Problems in binder design: an antibody Fv against a DPANN nucleotidyltransferase domain

Target, a polymerase nucleotidyl transferase domain-containing protein from the DPANN group: MGKKTELNRNLREFVQKVSSDIKITEMYLFGSRAWGKPRKDSDVDLLVVSSKFKKKQKLSRAPSLYLAWDLKYPVDFLCLTPEEFKEKQKIKWSLVNQIVKEGIKVV
Starting binder, an antibody Fv with heavy (VH) and light (VL) domains: VH: QVQLKQSGPGLVQPSQSLSITCTVSGFFLTENSIHWVRQSPGKGLEWLGVIESDGDRHYNTPFTSRLSINKDNSKSQVFFKMNSLQSNDTAIYYCARPKFDTSWHVMYWGQGTLVTVSA VL: DILLTQSPVILSVSPGERVSFSCRASQSKLSVFHWYQQRTNGSPRLLIKYNSNKRSGIPSRFSGSGSGTDFTLSINSVESEDIADYYCQQVNEDYITFGAGTKLELK

A model of the two together, with the target as the first chain:
């Protein structure tokens, strides 16, 4: 519990760090660090929702987040628009549905 | 466990078509894209194309006229077809997956299918 | 349109030495770079994603850096299992291209 609490605080600080460029309206921690048995080098898997992604191709959504990332964890970003997030979370058994139900909401 | 297993013919006659099936396990094709890359001694690694989780397809420009990528989500299979093969199409062909649909870095690779186009 | 030049073609080193692999893009564009390792008879293996973010499970001796047109993969103390070919890849909105590779061998 202490390690997840520290990670969650660090993630909230990251959200503030990027807020002038990317307004993150939703962020969830998922994967092994949320619902599994993480290893020291396990990825921090993050669902990131922002309207700033609306006019970006899927490939172009993550780079600025990676460039701003200064935590000592490997990270991967699943980057969705608010519309995509709303649509995908309604699909039963989808990854996004699981993230909303079982993930750890950071924002 | 994420796995990509490839099947298909290894020897192809000139002007014939190549078909490779990539059968996946440990994930859903409705949530993940599958990329195709080939590797030859003269050209190294070449990106061929992708089928996205929603079924959209993007092919590298030199291959648009002869490449077709399709899938069956319920069978967890991706079908790669390339027409009009010539000897310079001899290569190892890979299917591969990024970690997330919004990533195009290739994280998981199939074992490869050596395709030889006879002279 | 973006050509990747990897140098040198061959790196010959002794175990324990630090090595650097160079990847230079022919023009600056909104691209991200990934690095792959390929051992003899093996499939390519992702090492570094998005310029500098190490994939989970990759040994700490590997690191990536660079910006603009110049990118570097480093191994700070080469081990025998690192003998392989190393490829850089660029991805932008228009194109995915690979470098020709650098071979790492032991003296």
């Amino acid at each position: 519990m202490g390690k997840k609490t520290e990670l969650n605080r660090n993630l909230r600080e990251f959200v503030q760090k990027v807020s002038s460029d990317i307004k993150i309206t939703e962020m969830y921690l998922f994967g092994s660090r949320a619902w599994g048995k993480p290893r020291k080098d396990s990825d921090v898997d993050l669902l990131v929702v922002s309207s700033k992604f609306k006019k970006k191709q899927k490939l172009s959504r993550a780079p600025s987040l990676y460039l701003a990332w200064d935590l000592k964890y490997p990270v991967d970003f699943l980057c969705l628009t608010p519309e995509e997030f709303k649509e995908k979370q309604k699909i039963k058994w989808s990854l996004v549905n699981q993230i909303v139900k079982e993930g750890i909401k950071v924002v | 466990q994420v796995q990509l297993k490839q099947s298909g013919p290894g020897l192809v006659q000139p002007s014939q078509s190549l078909s490779i099936t990539c059968t996946v396990s440990g994930f859903f094709l409705t949530e993940n894209s599958i990329h195709w890359v080939r590797q030859s001694p003269g050209k190294g690694l070449e990106w061929l194309g992708v089928i996205e989780s929603d079924g959209d397809r993007h092919y590298n420009t030199p291959f648009t006229s002869r490449l077709s990528i399709n899938k069956d989500n319920s069978k967890s299979q991706v079908f790669f077809k390339m027409n009009s093969l010539q000897s310079n199409d001899t290569a190892i062909y890979y299917c591969a997956r990024p970690k997330f649909d919004t990533s195009w870095h290739v994280m998981y690779w199939g074992q490869g299918t050596l395709v030889t186009v006879s002279a | 349109d973006i050509l990747l030049t990897q140098s040198p073609v061959i790196l010959s080193v002794s175990p324990g030495e630090r090595v650097s692999f160079s990847c230079r893009a022919s023009q600056s564009k909104l691209s991200v770079f990934h690095w792959y390792q390929q051992r003899t008879n093996g499939s390519p293996r992702l090492l570094i994603k998005y310029n500098s973010n190490k994939r989970s499970g990759i040994p700490s001796r590997f690191s990536g850096s660079g910006s603009g047109t110049d990118f570097t993969l480093s191994i700070n103390s080469v081990e025998s299992e690192d003998i392989a070919d190393y490829y850089c890849q660029q991805v932008n909105e228009d194109y995915i291209t690979f470098g020709a590779g650098t071979k790492l061998e032991l003296k």

Residues are numbered sequentially along each chain shown, not by an antibody scheme. Binder residues are marked VH or VL; all others belong to the target. Structures and outcomes alike are computed, not measured: each change in binding is read from how favorably a structure prediction model rates that variant's interface.

The site combines three kinds of surface. D41, D43, D45 and D76 make one part acidic. K58 and K88 supply positive charge. L59, P63, Y66, L67, L78 and L95 offer greasy contacts. In the starting model, VH K99 forms salt bridges with D43, D45 and D76, while VH F100 packs among F30, D45, D76, F77 and L78. VL V32 and VL Y50 rest against P63 and Y66. Each candidate below is compared with the baseline, the best design so far.

The first candidate carries VL S31I, in CDR-L1. What does swapping a small polar side chain for a larger greasy one do?

Result: the substitution is expected to make no real difference, and the baseline stays. Neither serine nor isoleucine has a steady target contact in the models. The added bulk probably finds no greasy surface to cover.

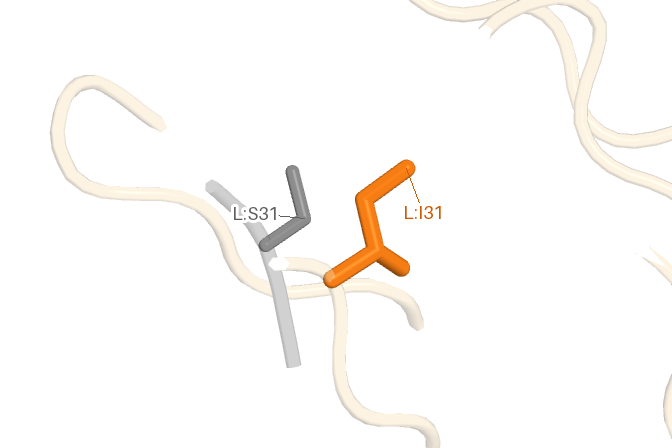
Close-up of VL S31I, with the old side chain gray and the new one orange; target residues would be blue, but none is close enough to be drawn. The close-ups each come from a single predicted structure, whose polar contacts are dashed; some don't hold up in repeat predictions, and the text doesn't count them.

The next candidate carries VH E52W, in CDR-H2. How does a large aromatic ring compare with an acid here?

Result: the substitution is predicted to boost binding, and W52 joins the baseline. VH E52 only grazes K58, whereas W52 lies against both K58 and L59. A broad aromatic surface plausibly suits the lysine's long chain and the neighboring leucine. Other contacts shift too: VH D56 gains a salt bridge with K58 as VH D101 loses its own, and VL I96 now reaches L59.

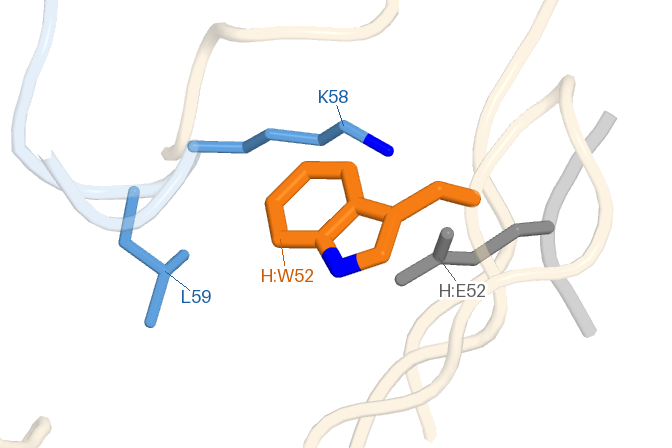
Close-up of VH E52W, with target residues K58 and L59.

Now take VL L30S, in CDR-L1. Can a small polar residue stand in for leucine?

Result: it is expected to hurt, so L30 is kept. The leucine packs against L67, and serine leaves only a marginal touch. Losing greasy surface beside a greasy residue is a likely reason. VH F100 also loses its contact with L78, while the backbone of VL E93 gains a hydrogen bond to S60 that evidently does not compensate.

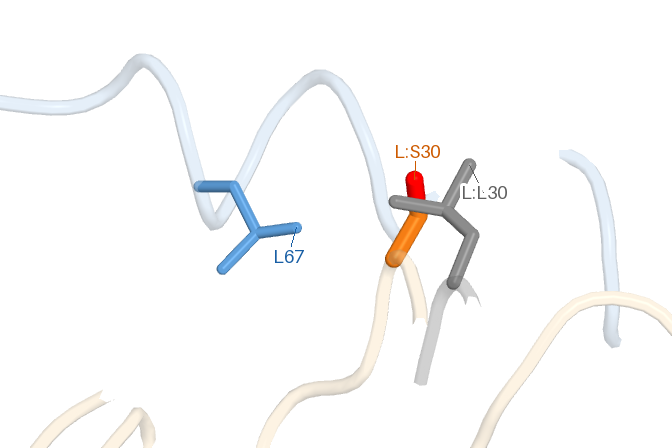
Close-up of VL L30S, with target residue L67.

Two substitutions come together next: VH W52E, in CDR-H2, and VL L30K, in CDR-L1. What happens when both greasy side chains become charged?

Result: the pair is predicted to diminish binding, and the baseline is unchanged. VH E52 keeps contact with K58 but loses L59, and VL K30 has no steady contact where L30 met L67. New polar contacts, including a salt bridge between VH D101 and K58, do not make up the difference. The earlier glutamate-to-tryptophan comparison suggests that W52E contributes, but the share due to L30K is not isolated.

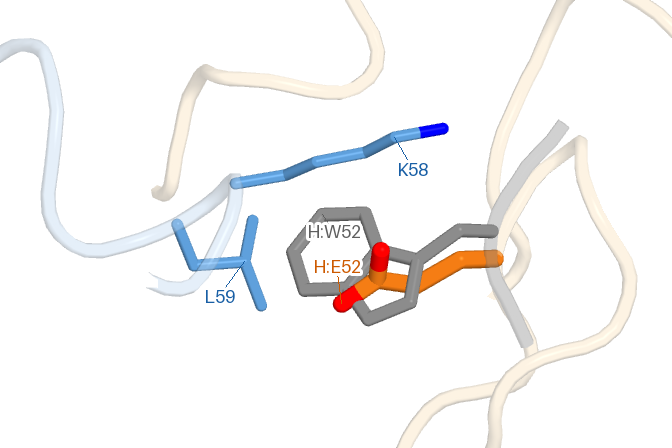
Close-up of VH W52E, with target residues K58 and L59.

Another pair: VH D54Q, in CDR-H2, and VL N53I, in CDR-L2. Does trading a charge on one chain and a polar group on the other pay off?

Result: the candidate is expected to hurt, and neither substitution is kept. VH D54 forms a salt bridge with K58, though it also sits near the like-charged E84. Glutamine escapes that repulsion but only brushes K58 and K88. On the light chain, asparagine and isoleucine both pack on P74. The lost charge pairing is a plausible cause, but the two effects cannot be separated.

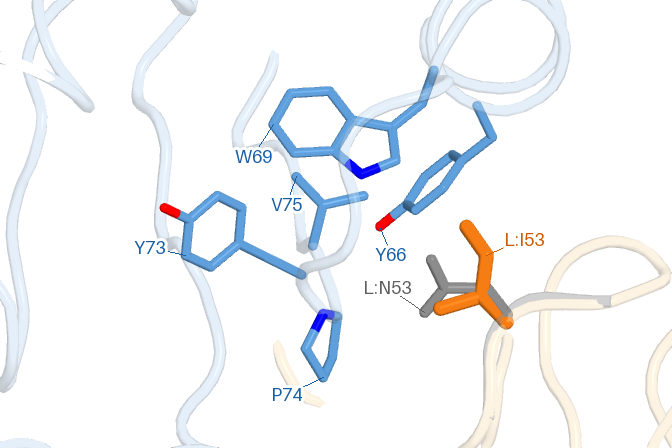
Close-up of VL N53I, with target residues Y66, W69, Y73, P74 and V75.

Consider VL S52R, in CDR-L2. Is there something for a long, positively charged side chain to reach?

Result: binding is predicted to stay about the same, and S52 remains. Serine has no steady contact, and arginine makes only slight ones with W69 and D70. The positive charge suits D70 in principle, but the modelled contact is probably too weak to matter.

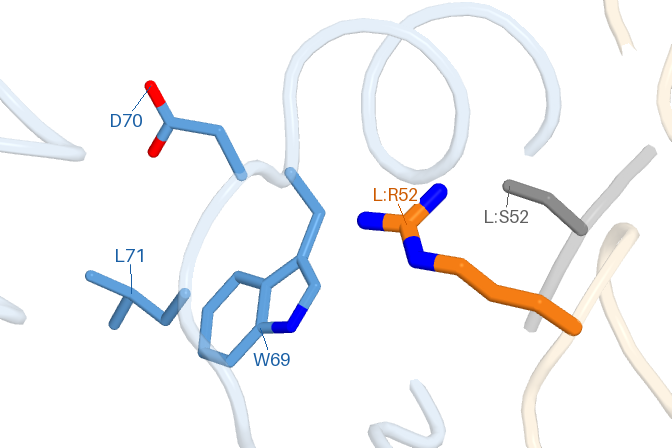
Close-up of VL S52R, with target residues W69, D70 and L71.

Return to VL position 31, in CDR-L1, this time with S31G. What if the side chain is removed altogether?

Result: this one is predicted to diminish binding, so serine stays. In the current baseline S31 lightly touches L67, and glycine does not. VL I96 also loses its packing on L59. The lost contact at position 31 is so small that the contacts only partly explain the drop.

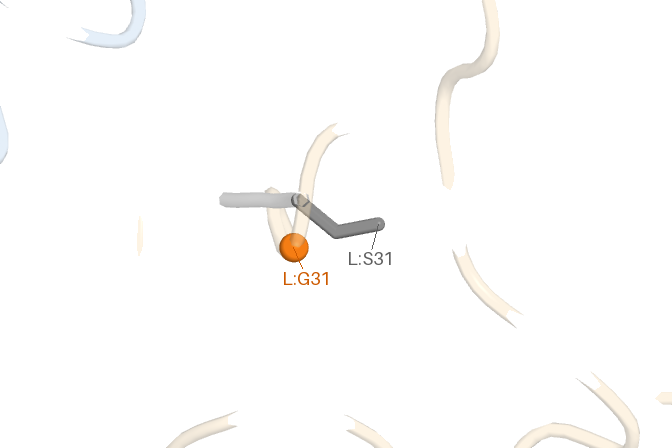
Close-up of VL S31G, with no target residue close enough to be drawn.

The next candidate has VL Y50E, in CDR-L2. Can an acid replace an aromatic ring at this spot?

Result: no clear change is expected, and the baseline keeps Y50. Both side chains pack on Y66. Glutamate also places a negative charge near D76, which should be unfavorable, yet the prediction shows no net cost.

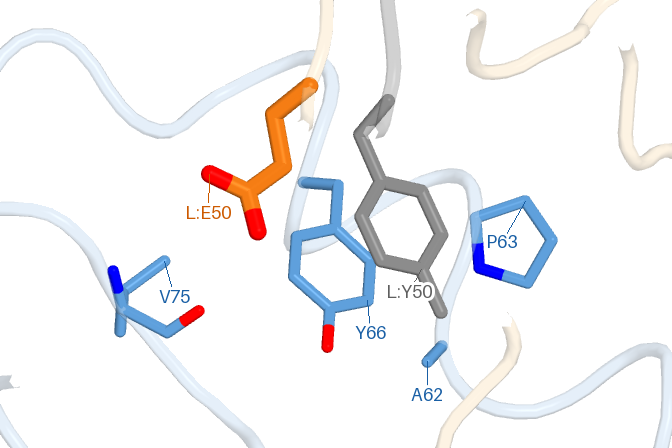
Close-up of VL Y50E, with target residues A62, P63, Y66 and V75.

Next is VH E31D, in CDR-H1. The charge is the same and the side chain is shorter; does length matter?

Result: the substitution is predicted to boost binding, and D31 is carried forward. Both acids pack on S94 and L95, and both side chains hydrogen-bond to the backbone of L95. With the listed contacts identical, they do not explain the gain; a better fit of the shorter side chain is only a possibility.

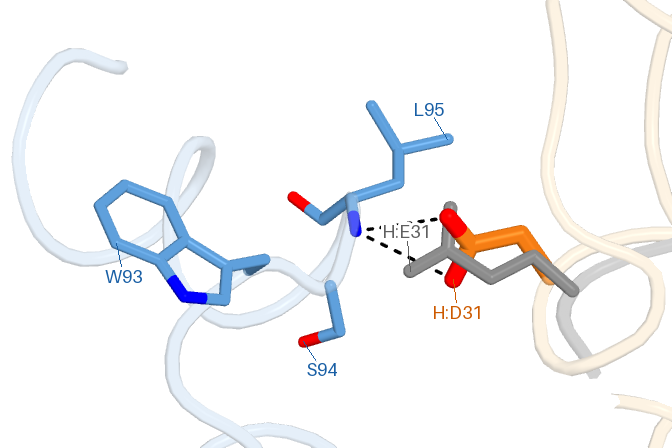
Close-up of VH E31D, with target residues W93, S94 and L95.

Two more substitutions are made together: VH W52F, in CDR-H2, and VL Y50Q, in CDR-L2. One keeps an aromatic ring but makes it smaller; the other gives up a ring for a polar chain. What is the combined effect?

Result: the pair is expected to help, and both F52 and Q50 enter the baseline. VH F52 packs on K58 and L59 as tryptophan did, and VL Q50 keeps both its hydrogen bond to Y66 and its packing there. Elsewhere, VH H35 reaches L59, VH D101 forms a salt bridge with K88, and VH T102 packs on K58. The smaller ring may leave room for these contacts, but neither substitution was tried alone, so the credit stays shared.

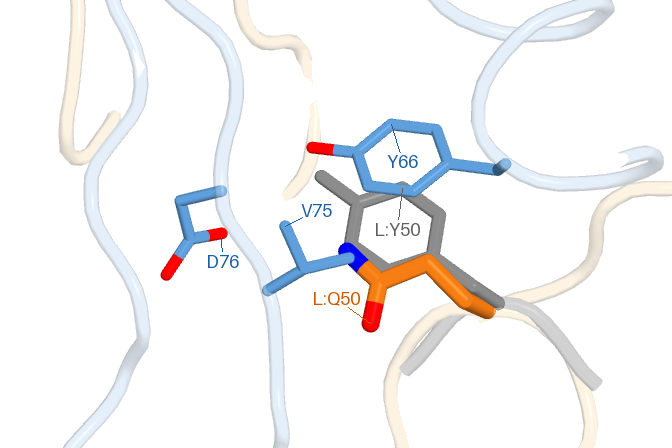
Close-up of VL Y50Q, with target residues Y66, V75 and D76.

Now VL D94N, in CDR-L3, removes a negative charge while barely changing size. Is that charge needed?

Result: binding is predicted to hold about level, and D94 stays. Either side chain packs on Q57, so the charge itself seems dispensable. The model also loses the salt bridge from VH D101 to K88 and a hydrogen bond from VL S56 to R39, without a clear penalty.

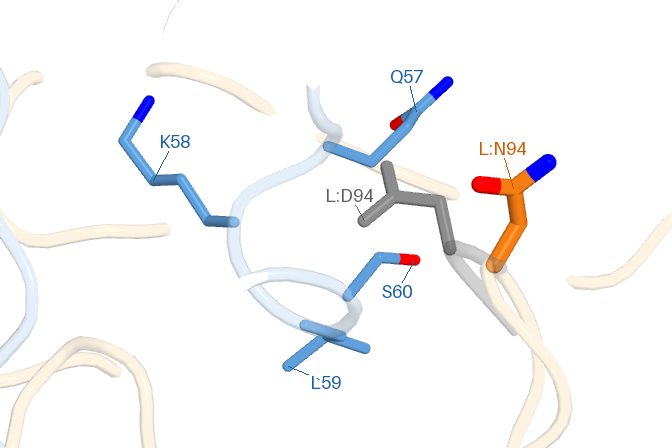
Close-up of VL D94N, with target residues Q57, K58, L59 and S60.

The following candidate carries VH D101A, in CDR-H3. What does cutting this acid back to a methyl group do?

Result: it is expected to hurt badly, and D101 is retained. The aspartate's salt bridge with K88 disappears, and alanine merely grazes L78. Loss of negative charge near a lysine is the likeliest reason. Still, the D94N model also lacked this salt bridge at no clear cost, so that one contact may not be the whole story.

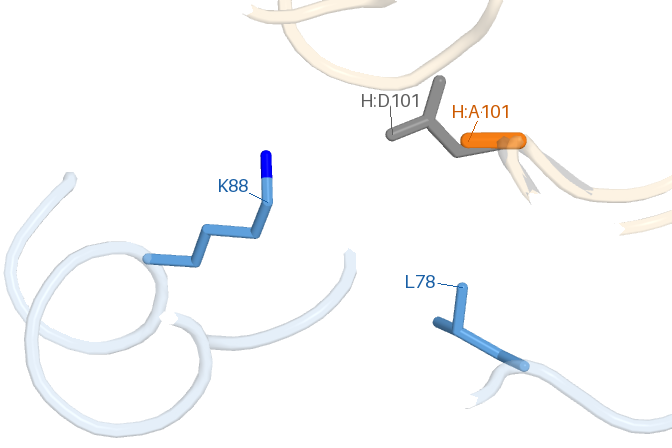
Close-up of VH D101A, with target residues L78 and K88.

Try VH S53H, in CDR-H2. Does a larger ring serve better than a small hydroxyl?

Result: a large loss is predicted, and S53 is kept. Serine hydrogen-bonds to K88; histidine packs on that lysine instead. VH D101 loses its salt bridge with K88, and VH W104 gives up Y66 for a hydrogen bond to the backbone of L59. The larger side chain may disturb this crowded patch.

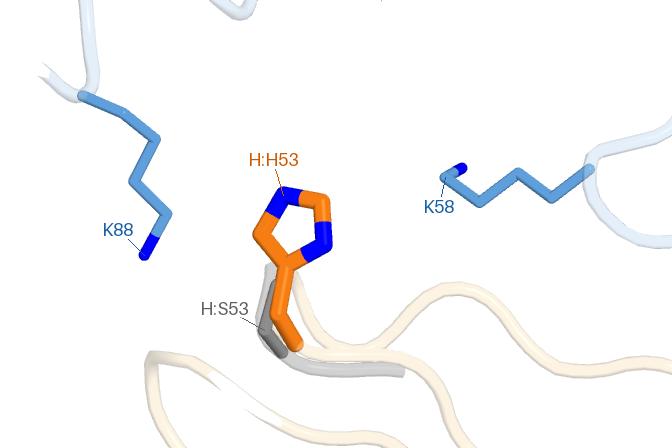
Close-up of VH S53H, with target residues K58 and K88.

VL position 31 in CDR-L1 is tested again, with S31P. How does proline fare?

Result: the substitution is expected to be neutral, and serine remains. Proline packs on L67 more firmly than serine does, but VL S56 loses its hydrogen bond to R39. A modest greasy gain may be offset by that polar loss.

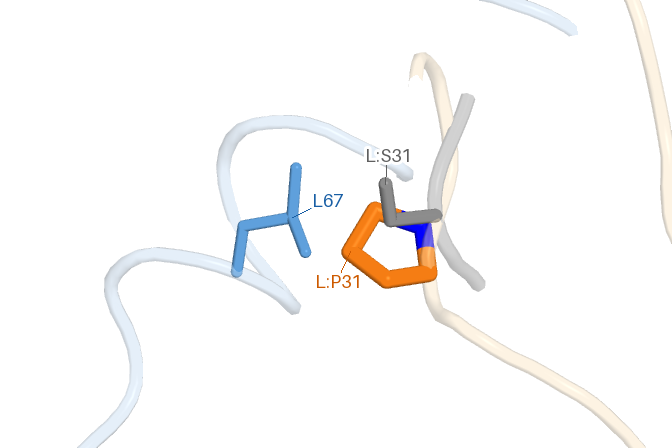
Close-up of VL S31P, with target residue L67.

Next comes VH T102I, in CDR-H3. What if the hydroxyl is traded for more greasy bulk?

Result: this is predicted to diminish binding, so T102 stays. Both side chains pack on K58, but only threonine hydrogen-bonds to the backbone of C79. Isoleucine has no polar group to replace that bond, a likely reason for the loss. VH W104 also lets go of P63.

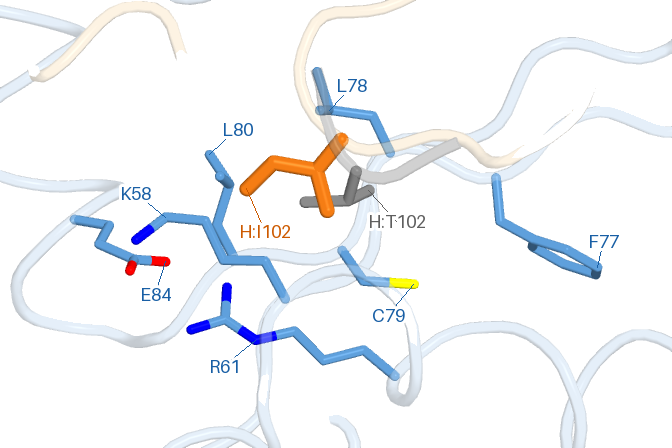
Close-up of VH T102I, with target residues K58, R61, F77, L78, C79, L80 and E84.

VH position 31, in CDR-H1, comes up again with D31Q. Can an uncharged polar side chain do the acid's job?

Result: it is expected to hurt greatly, and D31 is kept. Glutamine retains the hydrogen bond to the backbone of L95 and the packing on S94, but no longer packs on L95. The missing negative charge may matter, though no basic partner appears among the contacts. The salt bridge from VH D101 to K88 is also lost.

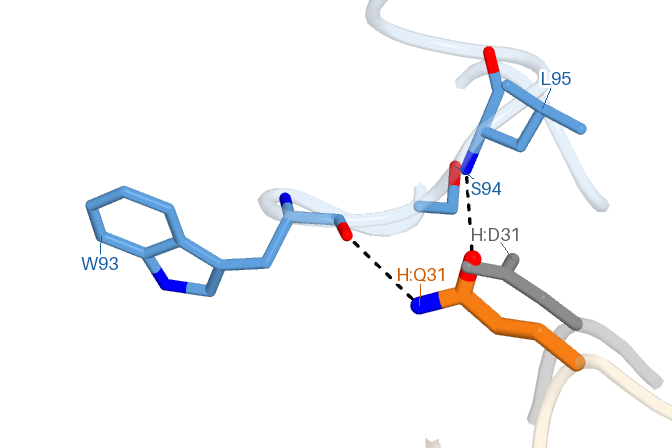
Close-up of VH D31Q, with target residues W93, S94 and L95.

The same position is then given an aromatic ring: VH D31Y. Does it find a use among the nearby greasy residues?

Result: again a large loss is predicted, and D31 stands. Tyrosine packs on I91 and S94 but gives up L95 entirely, including the backbone hydrogen bond. The ring's size and lack of negative charge both plausibly count against it.

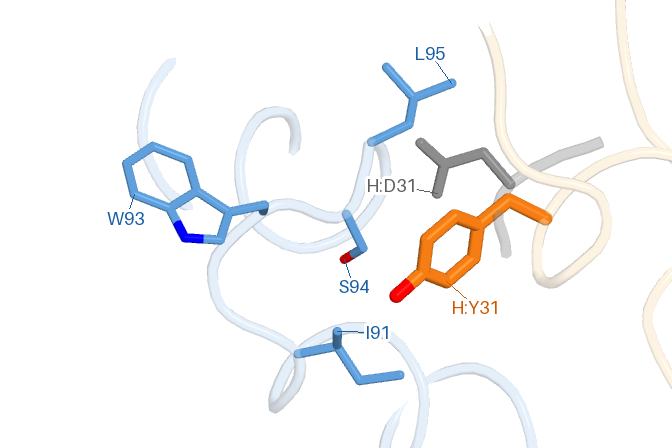
Close-up of VH D31Y, with target residues I91, W93, S94 and L95.

The best design overall therefore carries VH E31D, VH E52F and VL Y50Q relative to the start, and its predicted binding is far better: VH: QVQLKQSGPGLVQPSQSLSITCTVSGFFLTDNSIHWVRQSPGKGLEWLGVIFSDGDRHYNTPFTSRLSINKDNSKSQVFFKMNSLQSNDTAIYYCARPKFDTSWHVMYWGQGTLVTVSA VL: DILLTQSPVILSVSPGERVSFSCRASQSKLSVFHWYQQRTNGSPRLLIKQNSNKRSGIPSRFSGSGSGTDFTLSINSVESEDIADYYCQQVNEDYITFGAGTKLELK

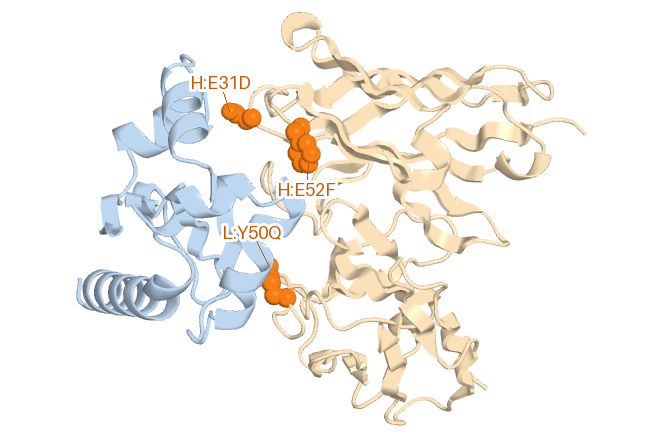
The whole complex, with the target pale blue, the binder pale orange, and the side chains that differ from the start shown as orange spheres.

What does this target want from a binder? The predictions favor a short acid at VH 31, beside S94 and L95: aspartate surpasses glutamate, while glutamine and tyrosine cost heavily. At VH 52 they favor an aromatic ring over K58 and L59. Tryptophan beats glutamate, and phenylalanine arrived in a winning pair, so its own edge over tryptophan is unproven.

Around the lysines, keep the acid at VH 101 and the small, polar serine at VH 53. An acid at VH 54 also looks sensible opposite K58, but its only test was a paired one. At VH 102, threonine combines contact with K58 and a hydrogen bond to the backbone of C79; a purely greasy side chain loses the latter. VH K99 and VH F100 make extensive modelled contacts with the acidic strands and nearby greasy surface, but neither was varied.

On the light chain, leucine at VL 30 suits L67. VL 31 accepts serine, isoleucine or proline, but glycine is disfavored. VL 50 tolerates tyrosine or glutamate, and glutamine appears in the best design, though its separate effect is unknown. VL 52 and VL 94 seem forgiving in the changes tried. Overall, the predictions advise against stripping acids from around K58 and K88, crowding VH 53, or giving up greasy contact with L59 and L67.